The starting design is a 92-residue helical minibinder against a DUF86 domain-containing protein from Leptolyngbyaceae.

Target sequence: MPRDLHSLFDIVHSAELVVQYTNGVLEEDFSTDEQLQDATIRRLLVIGEAAGRISEAGRNELSTIDWPKIRGLRNRLVHEYDNISLEIVWAIAQTEMTDLVSKIKPLLPTEDQLSTEE

Starting design: RLRRRRRDDDDDDDDARIFALAEEIIEALRRGDVDEAWDALFDFFAVLRRRERRSGGAGRRRVRRLKQLAIAMMFADTEESRRRLLAELRAQ

All structures here are computed, and the effect of each substitution is inferred from a prediction of the interface rather than measured.

The binder meets the target with its second and third helices. From helix 2, W38 lies against target K69, G72, L73, R76 and I92, while L41, F42 and F45 gather around target I88. From helix 3, I71 meets target A91, M74 meets K69, and F75 meets K69, I92 and E96. Salt bridges join binder D39 to target R76, binder R49 and K67 to target E87, and binder R64 to target E27.

Each step makes substitutions in the binder and is compared with the parent, the best design up to that point.

## Step 1: D39E and A76F

Together, D39E and A76F are predicted to be very detrimental to binding. The longer E39 keeps its charge but only grazes target R76, losing the salt bridge. Binder A76, in a loop, has no steady contact, whereas F76 reaches target T64, I65, D99 and K103. Binder W38 also leaves target I92, so the new ring may win its contacts by disturbing the existing fit. The parent is kept.

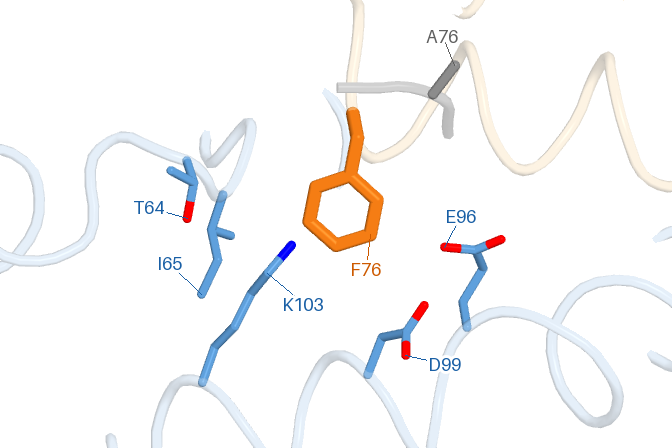
A76F beside target T64, I65, D99 and K103, with the old side chain gray, the new one orange and the target's residues blue. Here and below, any dashes link polar atoms that lie close in one sampled model; the text counts only contacts that most of the models share.

## Step 2: F45L, M74Y and A76E

Carrying F45L, M74Y and A76E, the modelled complex appears far less stable than the parent's. The variant cannot be placed reliably, so its contacts are unknown. Leucine offers less surface to target E87 and I88 than F45 does, tyrosine brings a rigid ring to target K69, and glutamate charges the loop. Any could be responsible, and none is carried forward.

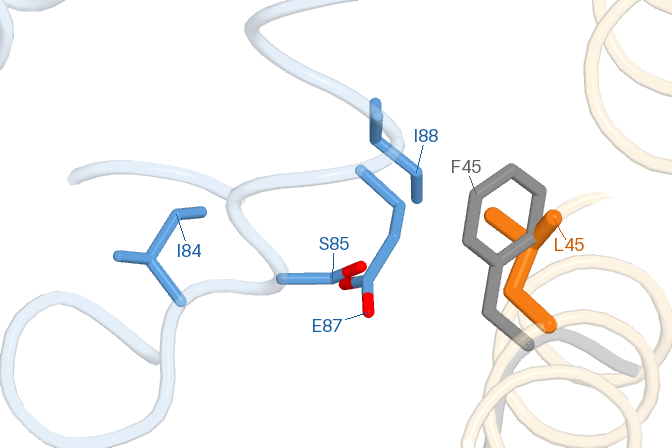
F45L with target I84, S85, E87 and I88.

## Step 3: D39P, R49D and F75L

The D39P, R49D, F75L variant is expected to bind much worse and is dropped. P39 touches target R76 without a salt bridge, and proline tends to disrupt a helix. D49 turns an attraction to target E87 into a meeting of negative charges. L75 keeps target I92 and E96 but loses K69. All three are plausible costs.

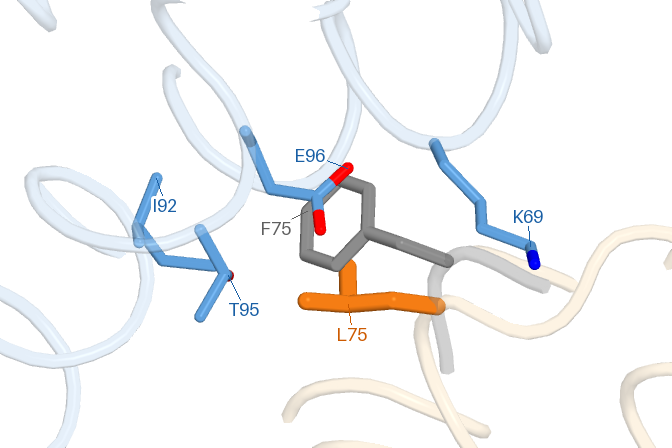
F75L with target K69, I92, T95 and E96.

## Step 4: R49L and F75P

Applied to this binder, R49L and F75P are predicted to harm binding severely. No dependable binding arrangement emerges. Leucine cannot reproduce the salt bridge from R49 to target E87, while proline removes the ring lying against target K69, I92 and E96 and may distort helix 3. The parent stands.

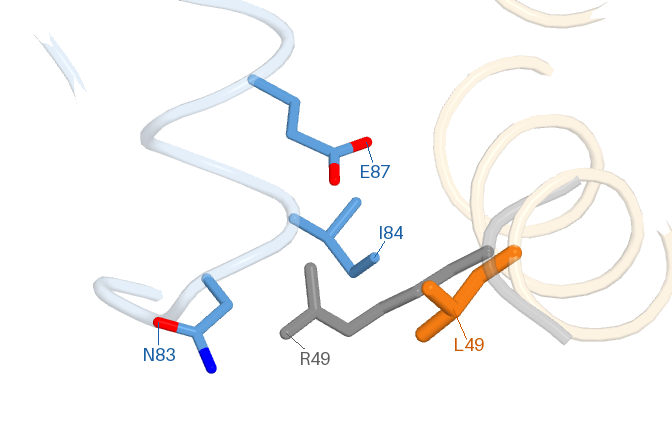
R49L near target N83, I84 and E87, with the variant laid onto the earlier design's pose.

## Step 5: W38D

With W38D, the computed complex appears far less stable, and its geometry is uncertain. In the parent, tryptophan spreads over target K69, G72, L73, R76 and I92 and hydrogen-bonds to the K69 backbone. A short, charged aspartate cannot cover that surface, even with basic target residues nearby. This lone substitution suggests that position 38 needs a large hydrophobic side chain, and W38 stays.

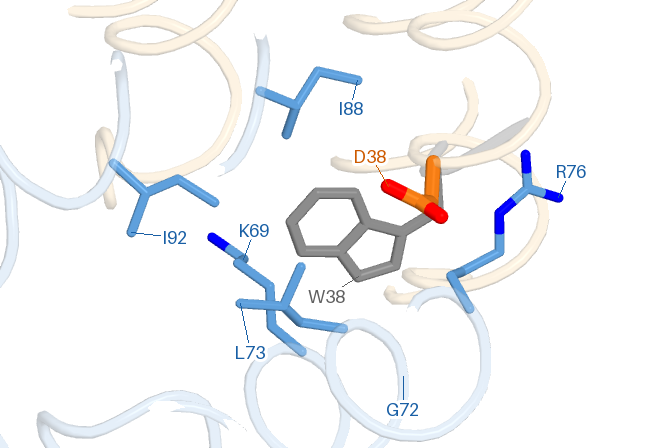
W38D among target K69, G72, L73, R76 and I92, with the variant laid onto the earlier design's pose.

## Step 6: A46S and A76P

The A46S, A76P variant is predicted to bind far worse and is set aside. Serine loses a faint contact with target I84, and neither alanine nor proline at binder position 76 holds a steady contact. The contacts do not explain so large a loss, though proline may restrict the loop unfavorably.

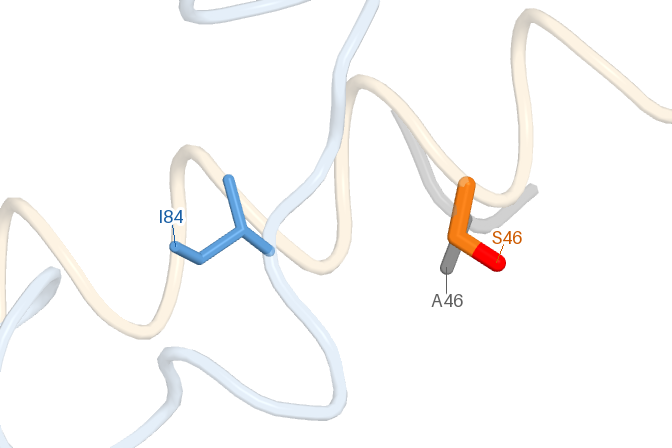
A46S beside target I84.

## Step 7: L29A

L29A is predicted to benefit binding. In helix 1, L29 has no steady target contact, and A29 only brushes target K69. Larger shifts occur elsewhere: binder D35 gains a backbone-mediated hydrogen bond with target R76, F45 reaches target A91, and I71 reaches target I92, while W38 stops resting against target K69 and I92. Removing bulk may let the helices settle better on the target. This variant becomes the parent.

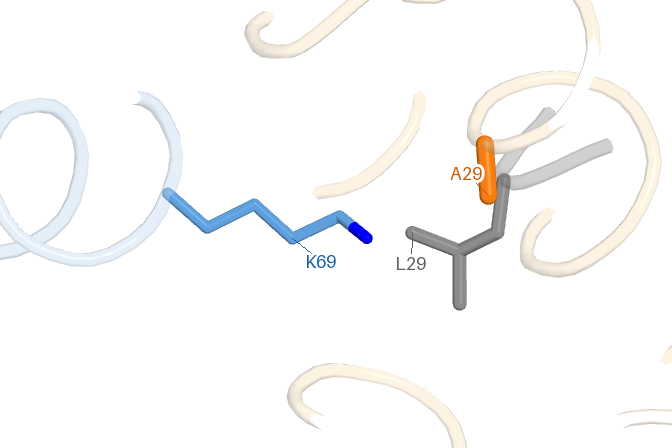
L29A beside target K69.

## Step 8: A29S and M74F

Carrying A29S and M74F, the modelled complex appears more stable than the parent's. Serine stays small but adds a hydroxyl that hydrogen-bonds to target K69. F74 keeps methionine's backbone hydrogen bond and side-chain contact with the same lysine. The pair plausibly suits both parts of lysine, its charged tip and its hydrocarbon stem. Binder R82 also gains a salt bridge to target D66. The credit cannot be divided, and both substitutions are carried forward.

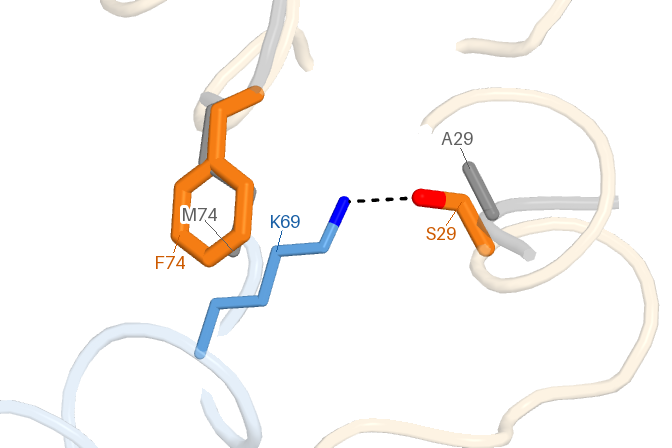
M74F and A29S around target K69.

## Step 9: A46G and E52K

The A46G, E52K variant is expected to bind about as well as the parent, which is retained. Glycine weakens the contact with target I84, and binder R49 loses that residue too. K52 removes a negative charge near target E87 but forms no steady contact. A small loss and a small gain may cancel, or neither may matter much.

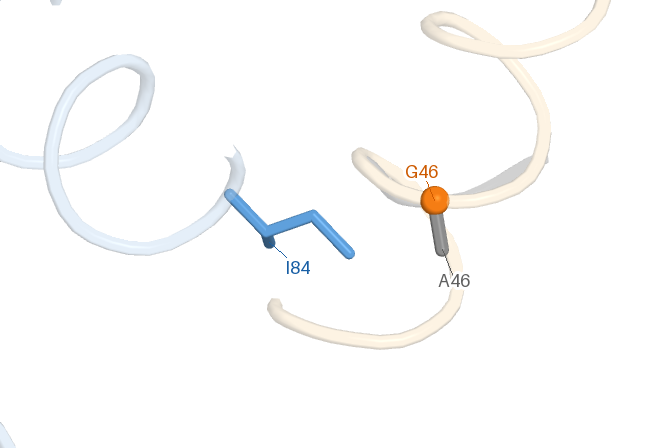
A46G beside target I84.

## Step 10: F42Y, R49H and D77T

Applied together, F42Y, R49H and D77T are predicted to improve binding. Y42 keeps phenylalanine's contacts with target I84 and I88, gives up E80 and S85, and hydrogen-bonds to D82. H49 replaces the salt bridge to target E87 with a hydrogen bond and close contact, while still touching I84. In the loop, D77 only rests against target T64, whereas T77 hydrogen-bonds to its backbone and also meets I65 and D66.

Threonine also removes a negative charge near target D66, although that residue's salt bridge with binder R82 is lost. Any of the new hydrogen bonds could contribute, and all three substitutions enter the parent.

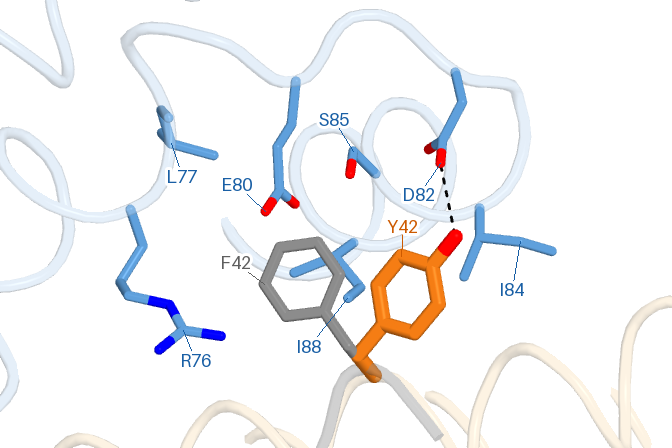
F42Y with target E80, D82, I84, S85 and I88.

## Step 11: S29A, D39A and L41H

With S29A, D39A and L41H, the computed complex appears much less stable, and the binder has no trustworthy placement. The alanines remove the groups that bond to target K69 and R76, and histidine brings polarity next to hydrophobic target I88. Since A29 served in an earlier parent, it is unlikely to explain the whole loss. The variant is dropped.

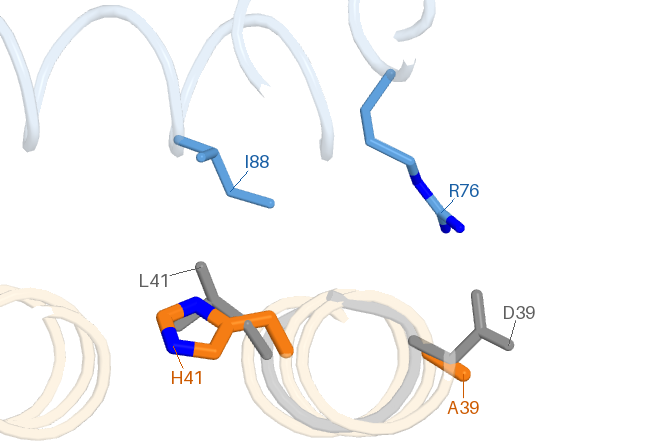
L41H and D39A near target I88 and R76, with the variant laid onto the earlier design's pose.

## Step 12: L41F and F45Y

The L41F, F45Y variant is predicted to bind worse. F41 presses against target I88, which leucine only skims, but Y45 loses target A91. Binder Y42, Q68 and I71 also lose target I88, T95 and I92, respectively. The extra bulk may crowd the region and push neighboring contacts apart. The parent stands.

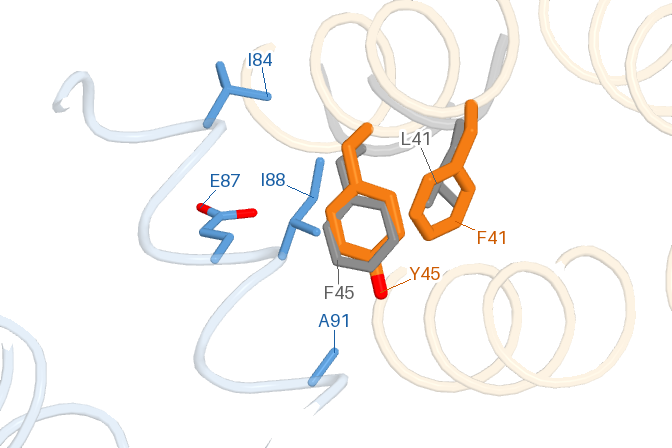
F45Y and L41F with target I84, E87, I88 and A91.

## Step 13: V34A and A37Q

V34A with A37Q is predicted to be detrimental to binding. A34 loses valine's contacts with target P68 and K69. Q37 lies against target K69 and hydrogen-bonds to it, where alanine makes only slight contact. The new bond does not make the pair favorable, perhaps because that lysine is already closely surrounded. Neither substitution is kept.

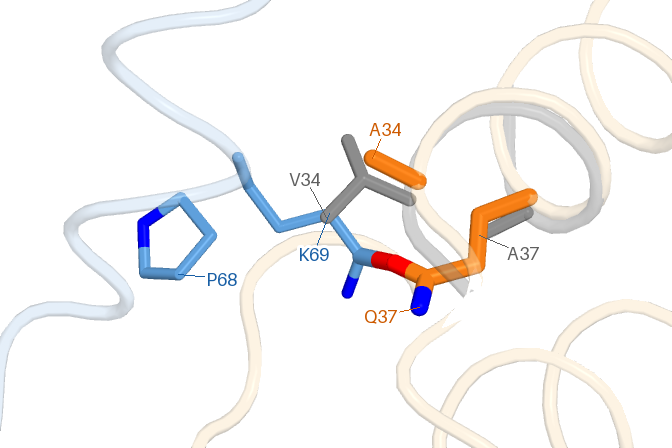
V34A and A37Q beside target P68 and K69.

## Step 14: L41D, F45L and F74M

Carrying L41D, F45L and F74M, the modelled complex appears far less stable, with no reliable arrangement to inspect. Aspartate puts a charge beside target I88, and leucine shrinks the side chain covering target E87, I88 and A91. These are likelier causes than the return of methionine, which contacts target K69 in earlier parents. The parent is unchanged.

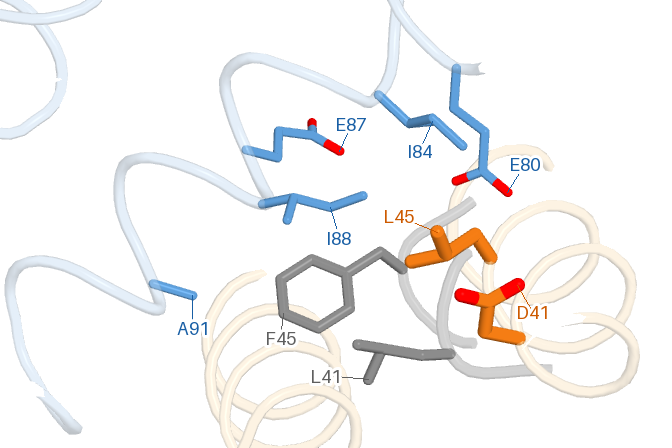
F45L and L41D with target I84, E87, I88 and A91.

## Step 15: D39H and I71L

The D39H, I71L variant is expected to bind about as well as the parent and is not adopted. H39 gives up the salt bridge to target R76, while L71 preserves isoleucine's contacts with target A91, I92 and E96. Binder F75 loses target I92, and T77 loses its hydrogen bond to target T64. The salt bridge thus seems dispensable here, which cautions against blaming position 39 alone in earlier steps.

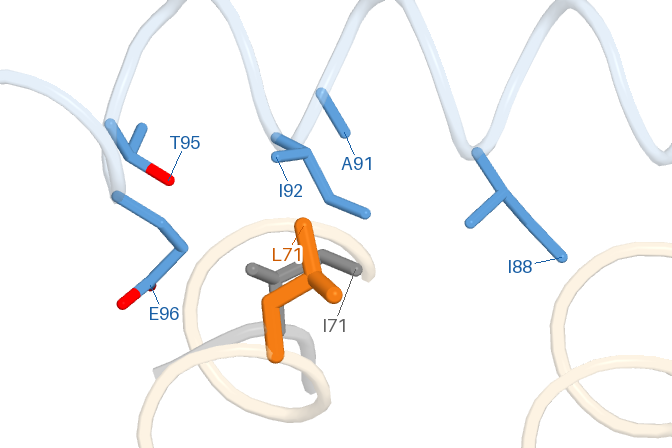
I71L with target A91, I92 and E96.

## Step 16: V34A

On its own, V34A is predicted to be neutral for binding. This time alanine keeps valine's contacts with target P68 and K69. Binder W38 gains a hydrogen bond to the target K69 backbone, and Y42 trades target D82 for hydrogen bonds to S85 and the R76 backbone. The loss in step 13 therefore probably comes from A37Q or from the combination. The parent keeps V34.

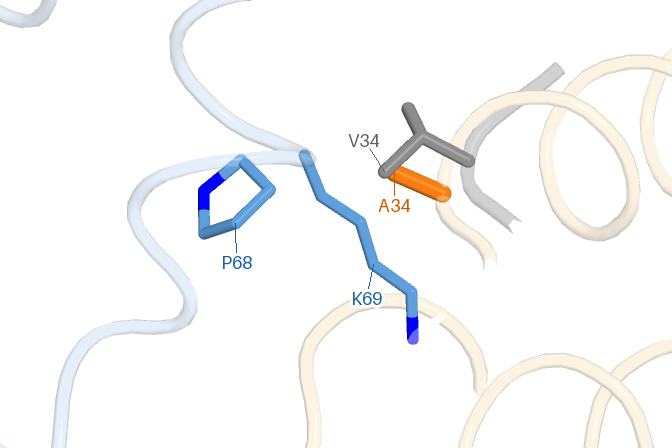
V34A beside target P68 and K69.

## Step 17: A76S

With A76S, the computed complex appears as stable as the parent's. Both side chains only graze target D66, and the hydroxyl finds no target partner. A small residue seems sufficient here, while the effects of phenylalanine, glutamate and proline were never isolated. A76 stays.

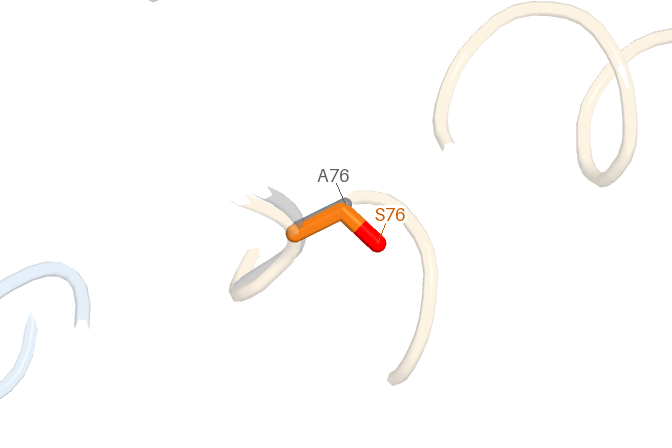
A76S, with no target residue close enough to be drawn.

## Step 18: S29E, W38M and K67H

The S29E, W38M, K67H variant is predicted to bind worse and is discarded. E29 makes a salt bridge to target K69 but also approaches negatively charged target D66. M38 still meets target G72, L73 and R76, with a slimmer side chain. H67 touches target E87 without lysine's salt bridge. Binder D35 also loses its salt bridge to target R76, and Y42 leaves target D82, so the cost may be spread across the interface.

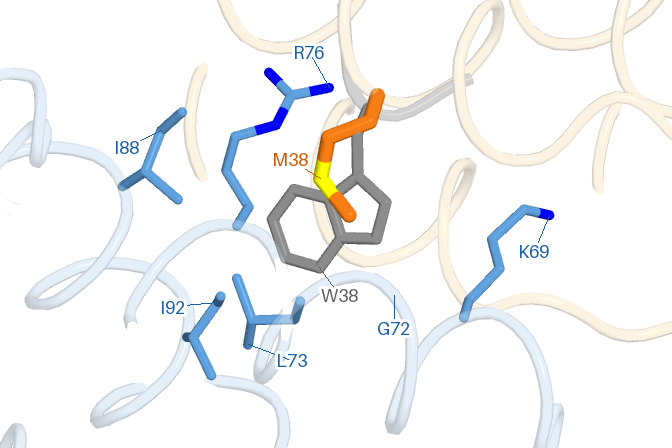
W38M with target G72, L73 and R76.

## Step 19: F45W

Applied to this binder, F45W is predicted to weaken binding. Tryptophan keeps target E87, I88 and A91, reaches I84 and hydrogen-bonds to E87. However, binder Y42 shifts from target D82 to S85, and A46 loses target I84. Similar shifts are harmless in step 16, so the contacts do not fully explain the result. Phenylalanine may simply fit this space better, and it stays.

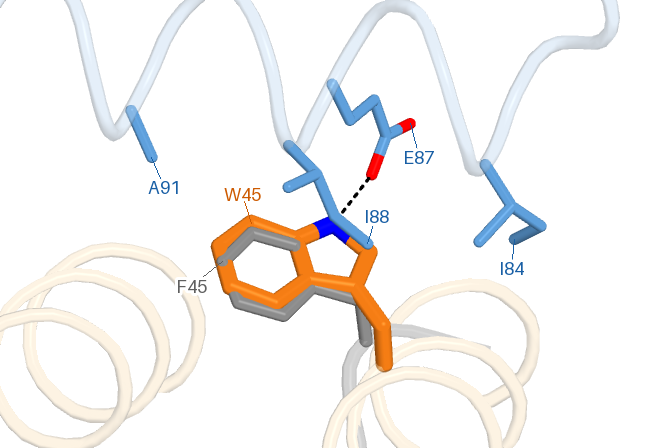
F45W with target I84, E87, I88 and A91.

## The resulting design

The best design is the one from step 10, which differs from the start by L29S, F42Y, R49H, M74F and D77T. It is predicted to bind far better than the start, and its interface is modelled with confidence.

Final sequence: RLRRRRRDDDDDDDDARIFALAEEIIEASRRGDVDEAWDALYDFFAVLHRRERRSGGAGRRRVRRLKQLAIAMFFATTEESRRRLLAELRAQ

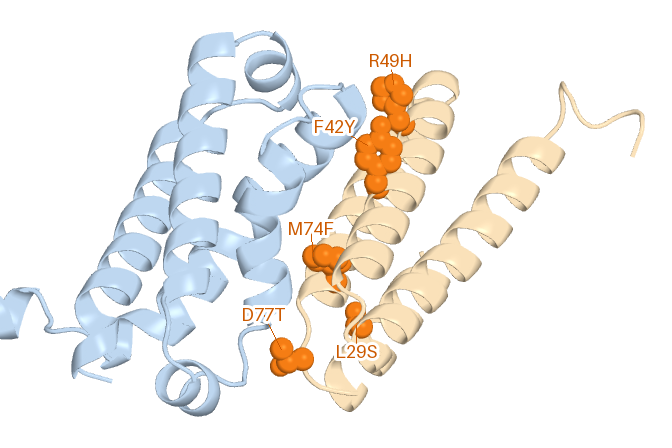
The whole final complex, with the target pale blue, the binder pale orange and the side chains that differ from the start as orange spheres.

## What the target wants

The predictions favor hydrophobic cover for the target's helical face, supplied by binder W38 over target G72, L73 and R76, Y42 and F45 around target I88, and I71 and F75 near target I92. Single substitutions support tryptophan over aspartate at position 38 and phenylalanine over tryptophan at 45. Leucine appears acceptable at 71, and alanine at 34.

Around target K69, they favor a small residue at binder position 29, with serine there and phenylalanine at 74 working well as a pair. At the edges they favor, as a group, hydrogen bonds from binder Y42 to target D82, H49 to target E87, and T77 to the target T64 backbone. The best design also keeps salt bridges from binder D35 and D39 to target R76 and from K67 to target E87, though the one from D39 seems replaceable.

On the weaker evidence of combined substitutions, the predictions argue against proline in the contacting helices or the adjoining loop, polar or charged residues at 41, extra bulk at 37, and new acidic side chains near target E87 or D66. Added contacts alone are a poor guide, since several variants gain them and are still predicted to bind worse.